How does a small protein grip a surface that is both aromatic and charged? This site, on a bacterial nucleotidyltransferase domain-containing protein, posed that problem: its helices displayed tyrosines and a tryptophan, a strand offered backbone hydrogen bonds, and acidic and basic side chains lay among them. Every structure and outcome here was a model prediction, and experiments might tell a different story.

The target: MKRSNEHIKSKVKQILETVAPNARILLYGSRARGDAKSDSDWDLLVILNKEKIEPSDYELISYPIYELGWEIGEQFSVKLYSKAEWKKRSFTPFYKNVEREAVIL

The starting nanobody: QVQLQESGGGLVQAGGSLRLSCAASGRLVLVQLMGWFRQAPGKEREFVAAVRWRGGSTYYADSVKGRFTISRDNAKNTVFLQMNSLKPEDTAVYYCAGANNDDEDFLPEDYLYWGKGTQVTVSS

Predicted structure:
Amino acid sequence: MKRSNEHIKSKVKQILETVAPNARILLYGSRARGDAKSDSDWDLLVILNKEKIEPSDYELISYPIYELGWEIGEQFSVKLYSKAEWKKRSFTPFYKNVEREAVIL
Amino acid sequence: QVQLQESGGGLVQAGGSLRLSCAASGRLVLVQLMGWFRQAPGKEREFVAAVRWRGGSTYYADSVKGRFTISRDNAKNTVFLQMNSLKPEDTAVYYCAGANNDDEDFLPEDYLYWGKGTQVTVSS
Repeated sequence: MKRSNEHIKSKVKQILETVAPNARILLYGSRARGDAKSDSDWDLLVILNKEKIEPSDYELISYPIYELGWEIGEQFSVKLYSKAEWKKRSFTPFYKNVEREAVIL
Repeated sequence: QVQLQESGGGLVQAGGSLRLSCAASGRLVLVQLMGWFRQAPGKEREFVAAVRWRGGSTYYADSVKGRFTISRDNAKNTVFLQMNSLKPEDTAVYYCAGANNDDEDFLPEDYLYWGKGTQVTVSS
């Protein structure tokens, strides 16, 4: 069953507000730019308000998003960073691309 | 939870070949990159090769490019490292590693899942 882009964003936001309540949630890539194909990934960046990402964060935060993908027939790609880890990447092309194109959810 | 287990290490003569295997189990959807690092005595772990779980893109350290090939068998959740034209400087403990983010800088600190390692010894 296919859902609208706005419905999918809402589901993602709802999950992440529960499992990562103070996180900054960014959609980037083709879904943010508006040039996505039907089989394009949903590229998500979640920046946690903590010093360091731990393995348990992926279990608690990323895994529910991947489960959503299974349920609704969409492919998600989730990157987690702490604020400090994200800031360290500020000179990379990836950081600059995200800052230019990302949509805050 | 992701568990990784290496096999296939051993003693081999210079110029010879070995094939390492890494069996993965657990919540593998969390893994975006799988790869190999190695650590010689007194040295830091260094990147050897990685494969992207989706899409299958491969990456190699300059020191092994052309001699080593990383591959995967998704049906068996296994990653392989074929090591040809082995040199004594390839002697190290080889670690299978998995990363949750698919960053292409291949730093050991970005890999959160590690096997226990398998010894490769290349004699002259």

We will number each chain sequentially, without an antibody scheme. At the start, the binder's CDR1 lay along the target helix bearing Tyr58, Tyr63 and Tyr66. CDR2 reached target Asp41, and an acidic CDR3 faced target Lys79 and Arg89. Each trial mutated the best binder so far, the incumbent.

## Trial 1: Position 112

We began with Leu112 to Phe in CDR3, where leucine rested against target Pro55 and Tyr58. Predicted binding was improved, and this became the incumbent. Phenylalanine kept both contacts and added target Ile53 and Glu54, probably because its broad ring covered more of the patch.

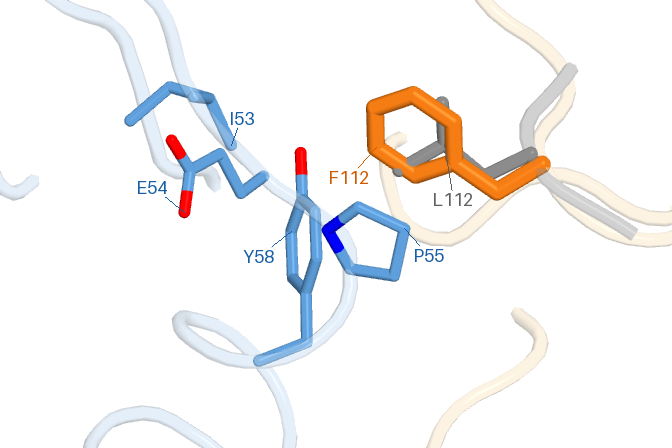
Leu112 to Phe, with the old side chain gray, the new one orange, and target Ile53, Glu54, Pro55 and Tyr58 blue. Dashes in these pictures mark polar contacts in a single prediction; a bond that most other predictions lack is treated as absent in the text.

## Trial 2: Positions 54 and 112

Arg54 to Lys changed the CDR2 residue paired with target Asp41, while Phe112 to Lys replaced the new ring. The modelled interaction got weaker. Lys54 kept the salt bridge, but Lys112 only grazed target Ile53 and Pro55. Lost packing seemed the likelier cause, though neither mutation was tested alone.

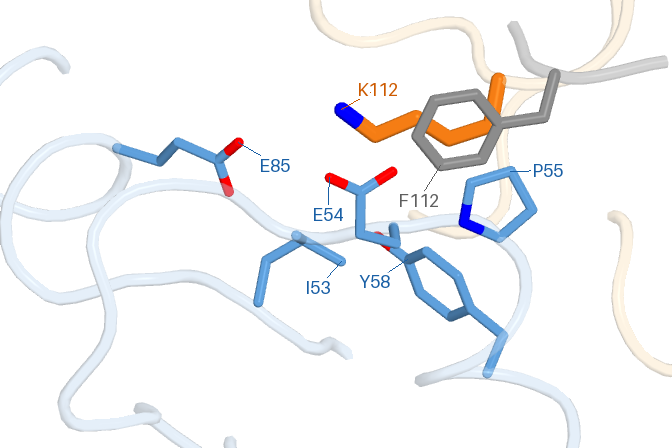
Phe112 to Lys beside target Ile53, Glu54, Pro55 and Tyr58.

## Trial 3: Position 54

Arg54 to His altered only the partner of target Asp41. Predicted binding was essentially unchanged, so the incumbent stayed. Histidine made no lasting contact, which suggested that this salt bridge contributed little.

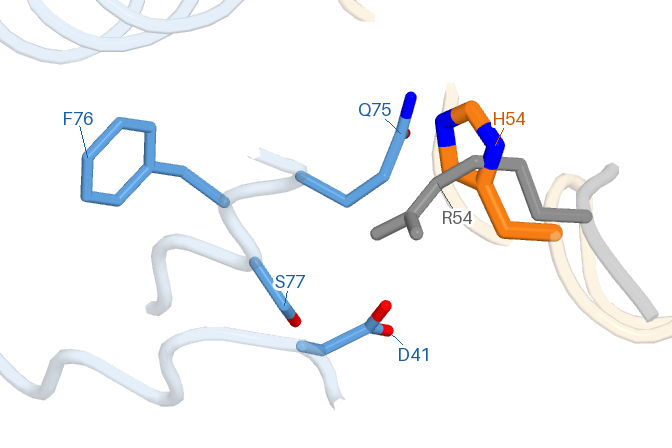
Arg54 to His near target Asp41, Gln75, Phe76 and Ser77.

## Trial 4: Positions 30 and 54

Leu30 to Gln changed a CDR1 residue nestled among target Tyr58, Glu59, Tyr63 and Tyr66, and Arg54 to Tyr again replaced the partner of target Asp41. This was a far poorer predicted binder, and it could not be placed reliably. Since position 54 had tolerated histidine, I suspect the polar glutamine amid aromatic rings, although the tyrosine may have contributed.

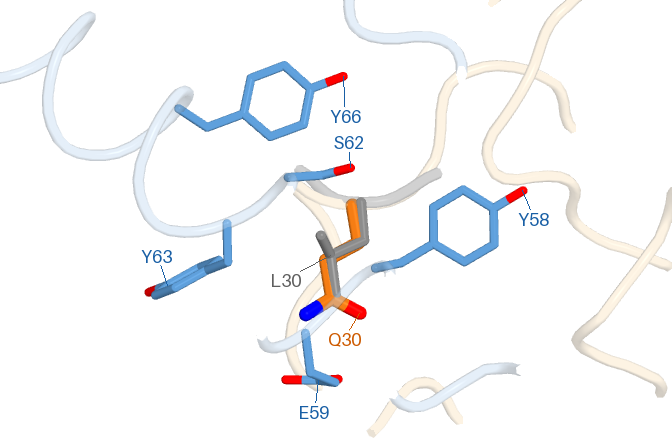
Leu30 to Gln, laid onto the earlier design's pose, among target Tyr58, Glu59, Tyr63 and Tyr66.

## Trial 5: Position 27

Next came Arg27 to Lys in CDR1, where arginine formed a salt bridge with target Glu59 and leaned on target Tyr63. The modelled interaction stayed about the same, and arginine was retained. Lysine only brushed those residues, so neither contact appeared essential.

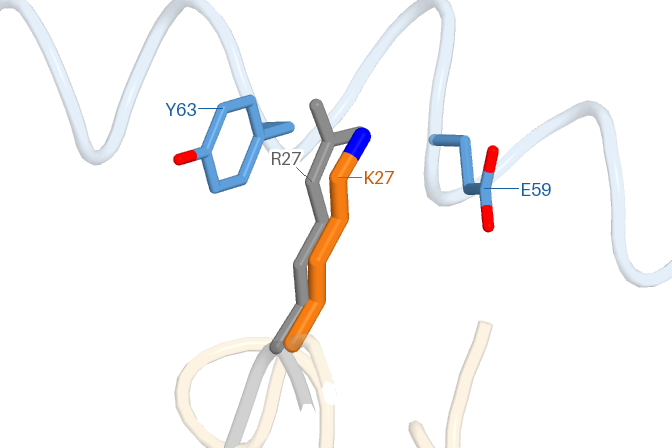
Arg27 to Lys beside target Glu59 and Tyr63.

## Trial 6: Position 100

Asn100 to Trp enlarged a CDR3 residue that lay against target Tyr58. Predicted binding was greatly reduced, and no convincing arrangement of the complex emerged. The rigid indole may have been too bulky for the space.

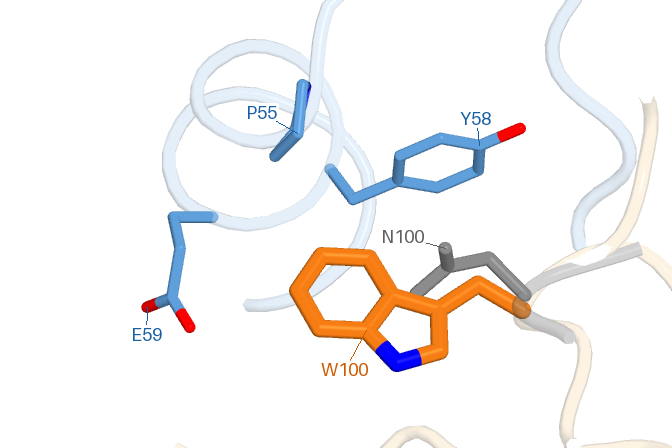
Asn100 to Trp near target Pro55, Tyr58 and Glu59.

## Trial 7: Position 112

Phe112 to Val replaced the ring covering target Ile53, Glu54, Pro55 and Tyr58. The mutation was predicted to impair binding severely. Valine reached only target Pro55, suggesting that this position needed reach as well as hydrophobicity.

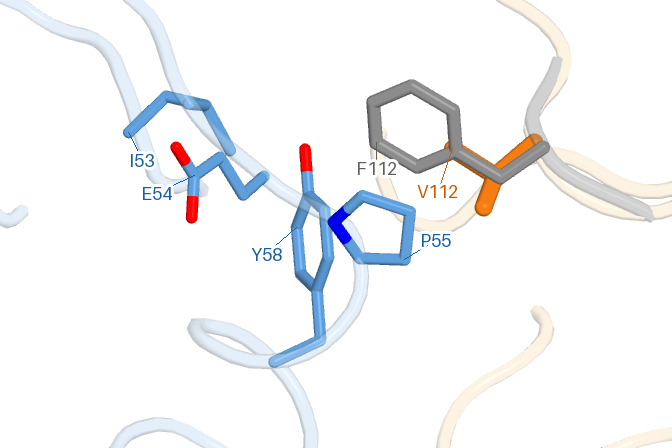
Phe112 to Val with target Ile53, Glu54, Pro55 and Tyr58.

## Trial 8: Position 29

Val29 to Trp changed a CDR1 residue that touched target Tyr63, Tyr66 and Trp70. The result was a poorer predicted binder. Tryptophan missed target Tyr66, and the binder's Leu30 lost its packing against target Tyr63 and Tyr66. The larger ring plausibly unseated its neighbour.

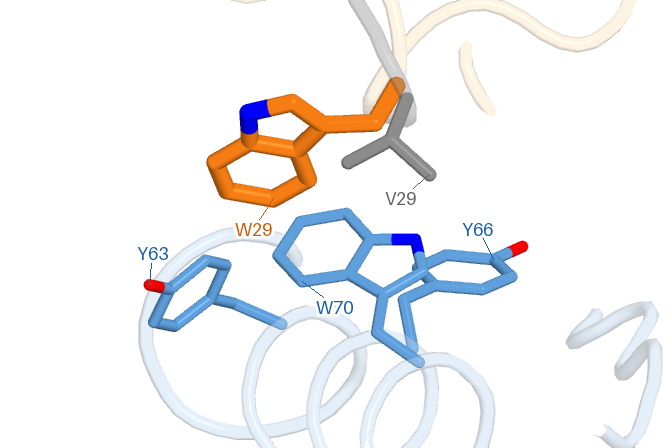
Val29 to Trp among target Tyr63, Tyr66 and Trp70.

## Trial 9: Positions 100 and 112

Asn100 to Met came with Phe112 to Leu, both at residues touching target Tyr58. Predicted binding was about unchanged, and neither was kept. Methionine lay against target Tyr58, while leucine covered just target Pro55 and Tyr58. Because leucine had earlier been inferior to phenylalanine, we can infer that methionine made up the difference.

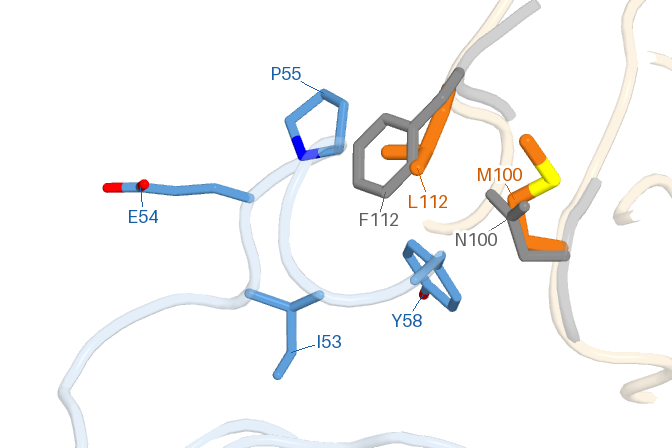
Phe112 to Leu and Asn100 to Met beside target Ile53, Glu54, Pro55 and Tyr58.

## Trial 10: Positions 27 and 102

Arg27 to Phe and, in CDR3, Asp102 to Gln replaced the salt-bridge partners of target Glu59 and Lys79, respectively. The modelled interaction got weaker. Phe27 still met target Tyr63, but Gln102 only skimmed target Ser77 and Lys79, and binder Asp103 also lost its bridge to that lysine. Leaving the lysine without either acid was one plausible cause.

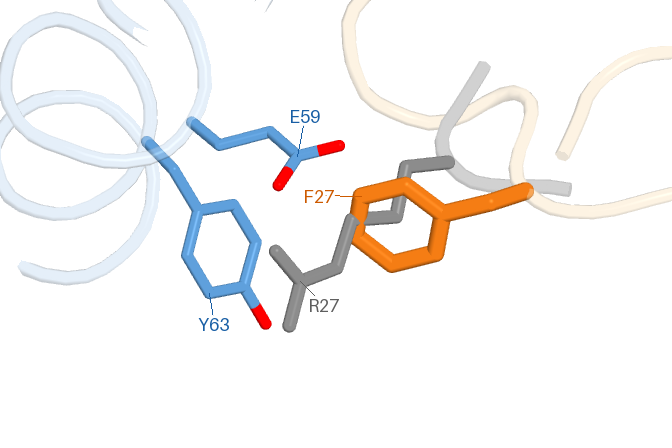
Arg27 to Phe beside target Glu59 and Tyr63.

## Trial 11: Positions 29 and 30

Val29 to Phe and Leu30 to Trp enlarged two CDR1 residues facing target Tyr63 and Tyr66. Predicted binding was sharply reduced, leaving the binder's position uncertain. Together, the rings probably crowded the helix.

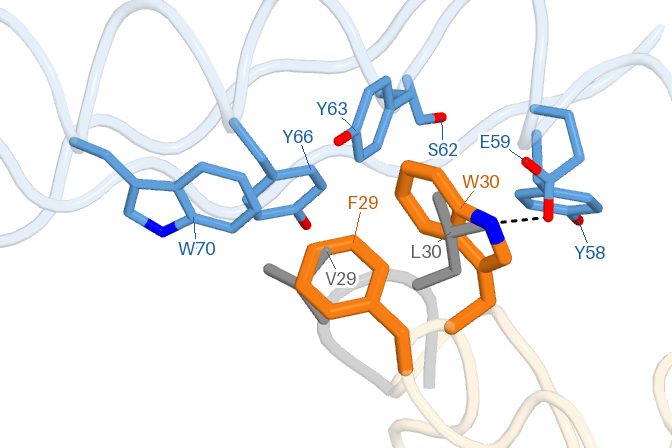
Leu30 to Trp and Val29 to Phe near target Tyr58, Tyr63, Tyr66 and Trp70.

## Trial 12: Positions 102 and 112

Asp102 to Glu lengthened the acid paired with target Lys79, and Phe112 to Tyr added a hydroxyl to the ring on target Pro55 and Tyr58. The modelled interaction got much weaker. Tyrosine kept those two contacts and hydrogen-bonded to the backbone of target Ile53. Glu102 hardly reached target Lys79, which also lost its bridge to binder Asp103. Disrupted charge pairing could have been responsible, but so could a poorly accommodated hydroxyl.

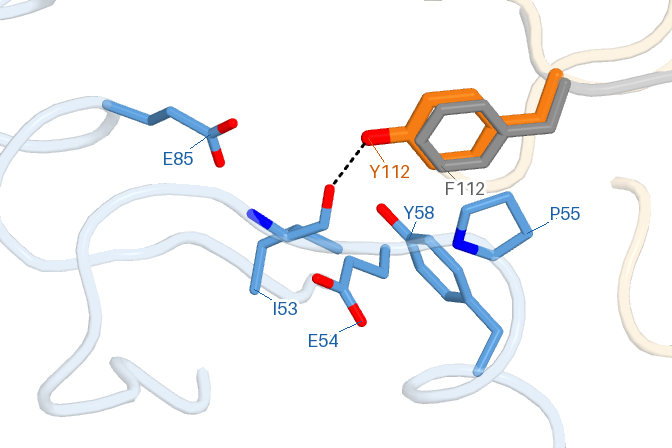
Phe112 to Tyr with target Ile53, Glu54, Pro55, Tyr58 and Glu85.

## Trial 13: Position 101

Asn101 to Val changed a CDR3 residue that rested on target Lys79 and hydrogen-bonded to the backbone of target Leu80. This was a much poorer predicted binder, with no dependable placement. Valine's side chain cannot make that bond, which may have anchored the loop to the strand.

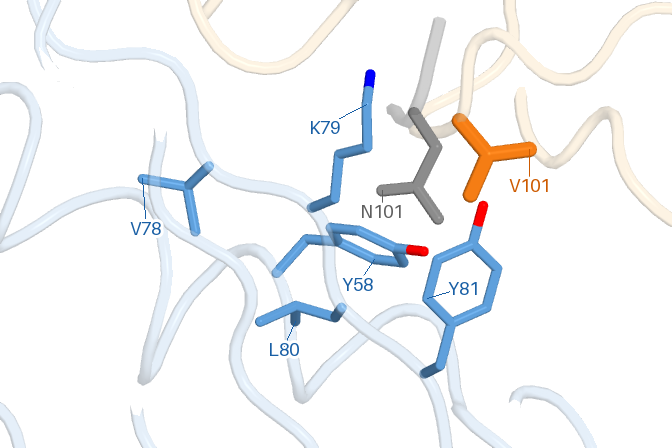
Asn101 to Val near target Tyr58, Lys79, Leu80 and Tyr81.

## Trial 14: Positions 29 and 54

Val29 to Leu altered the contact with target Tyr63, Tyr66 and Trp70, while Arg54 to Thr replaced the partner of target Asp41. The pair was predicted to impair binding. Leu29 kept its aromatic neighbours and Thr54 touched target Gln75, but binder Leu30 lost target Tyr66. Extra bulk at 29 may again have disturbed it, though the threonine's share was unknown.

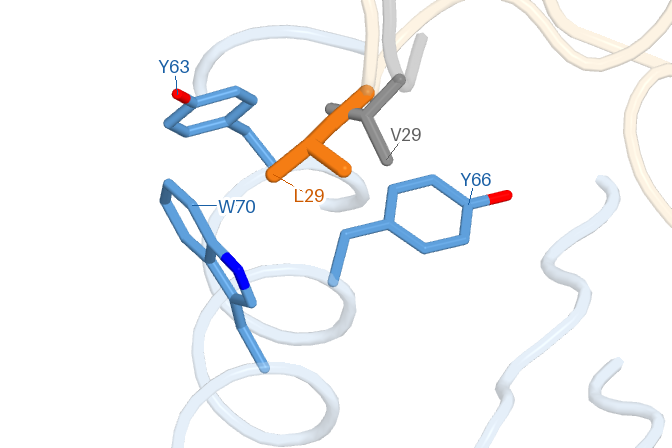
Val29 to Leu among target Tyr63, Tyr66 and Trp70.

## Trial 15: Positions 27 and 100

Arg27 to Ser shortened the residue touching target Glu59 and Tyr63, and Asn100 to Met replaced the amide against target Tyr58. The modelled interaction got stronger, and both mutations joined Phe112 in the new incumbent. Serine made no stable contact, whereas methionine reached target Pro55 as well as Tyr58. Better nonpolar packing would fit trial 9, although serine's contribution was not isolated.

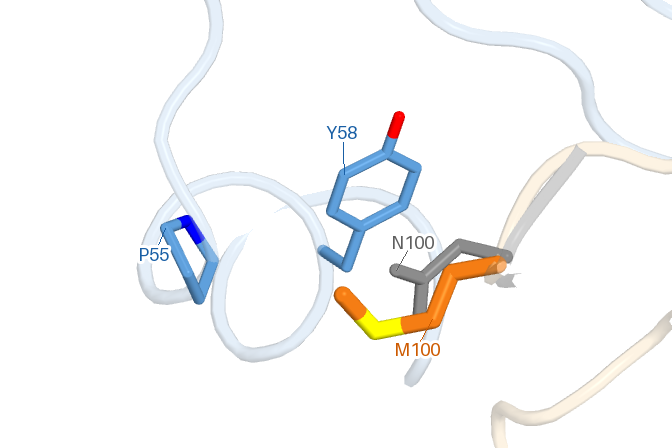
Asn100 to Met beside target Pro55 and Tyr58.

## Trial 16: Position 103

Asp103 to Leu changed a CDR3 acid that hydrogen-bonded to target Tyr81 and paired with target Arg89. Predicted binding was reduced. Leucine made only glancing contact with target Lys79 and Tyr81, and binder Asp102 lost its salt bridge. New contacts elsewhere in the loop apparently could not replace this polar network.

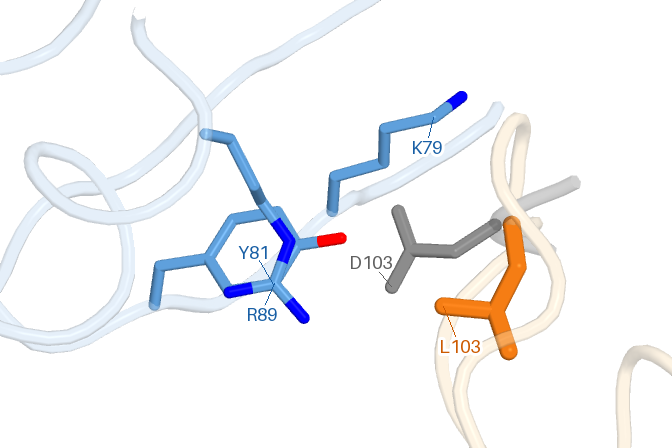
Asp103 to Leu near target Lys79, Tyr81 and Arg89.

## Trial 17: Positions 105 and 110

Asp105 to Asn and Asp110 to Asn neutralized two CDR3 partners of target Arg89. The variant was a far poorer predicted binder. Both amides scarcely met the arginine, and binder Arg54 lost its bridge to target Asp41. Since asparagine nearly matches aspartate in shape, charge probably mattered at one or both positions.

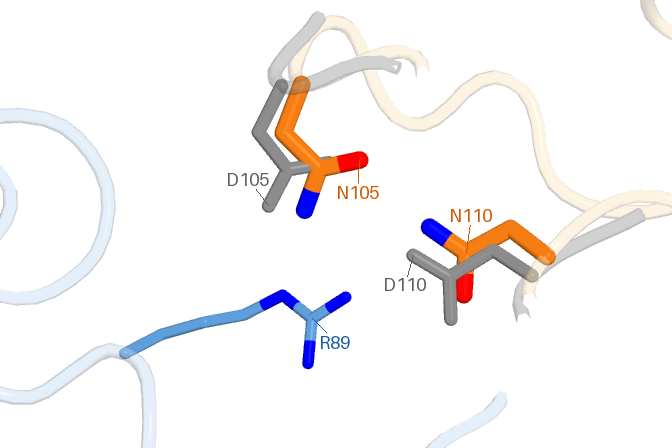
Asp105 to Asn and Asp110 to Asn around target Arg89.

## Trial 18: Position 102

Asp102 to Phe replaced the acid paired with target Lys79. The mutation was predicted to impair binding, and aspartate stayed. The salt bridge gave way to a backbone hydrogen bond with the same lysine, which seemed an inadequate substitute.

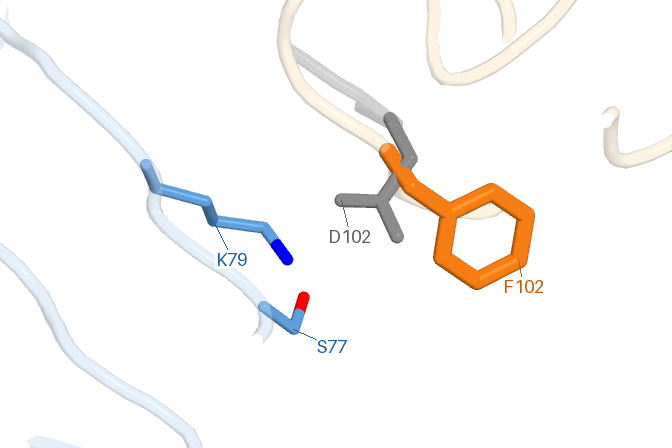
Asp102 to Phe beside target Ser77 and Lys79.

## What the predictions favored

The best design came from trial 15: QVQLQESGGGLVQAGGSLRLSCAASGSLVLVQLMGWFRQAPGKEREFVAAVRWRGGSTYYADSVKGRFTISRDNAKNTVFLQMNSLKPEDTAVYYCAGAMNDDEDFLPEDYFYWGKGTQVTVSS

It carried Arg27 to Ser, Asn100 to Met and Leu112 to Phe. It was a far better predicted binder than the starting nanobody, with an interface modelled at moderate confidence.

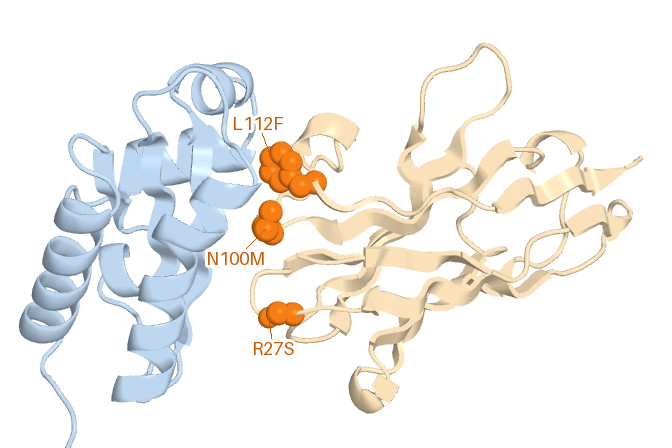
The final complex, with the target pale blue, the binder pale orange, and side chains that differ from the start as orange spheres.

So what did this target want? Over its Pro55 and Tyr58, the predictions favored nonpolar side chains with reach: phenylalanine at binder position 112 and flexible methionine at 100. Along its aromatic helix, they favored the modest bulk of binder Val29 and Leu30. On the polar side, they favored binder Asn101 for bonding to the target's strand, Asp102 facing target Lys79, and aspartates at binder positions 103, 105 and 110 around target Arg89. The salt bridges from binder positions 27 and 54 appeared dispensable.

The predictions argued against tryptophan at binder positions 29 or 100, a short side chain at 112, valine at 101, and stripping CDR3 of its target-facing acids. With less certainty, because the mutations came in pairs, they also discouraged a polar or very large residue at 30, glutamate at 102, and lysine or tyrosine at 112.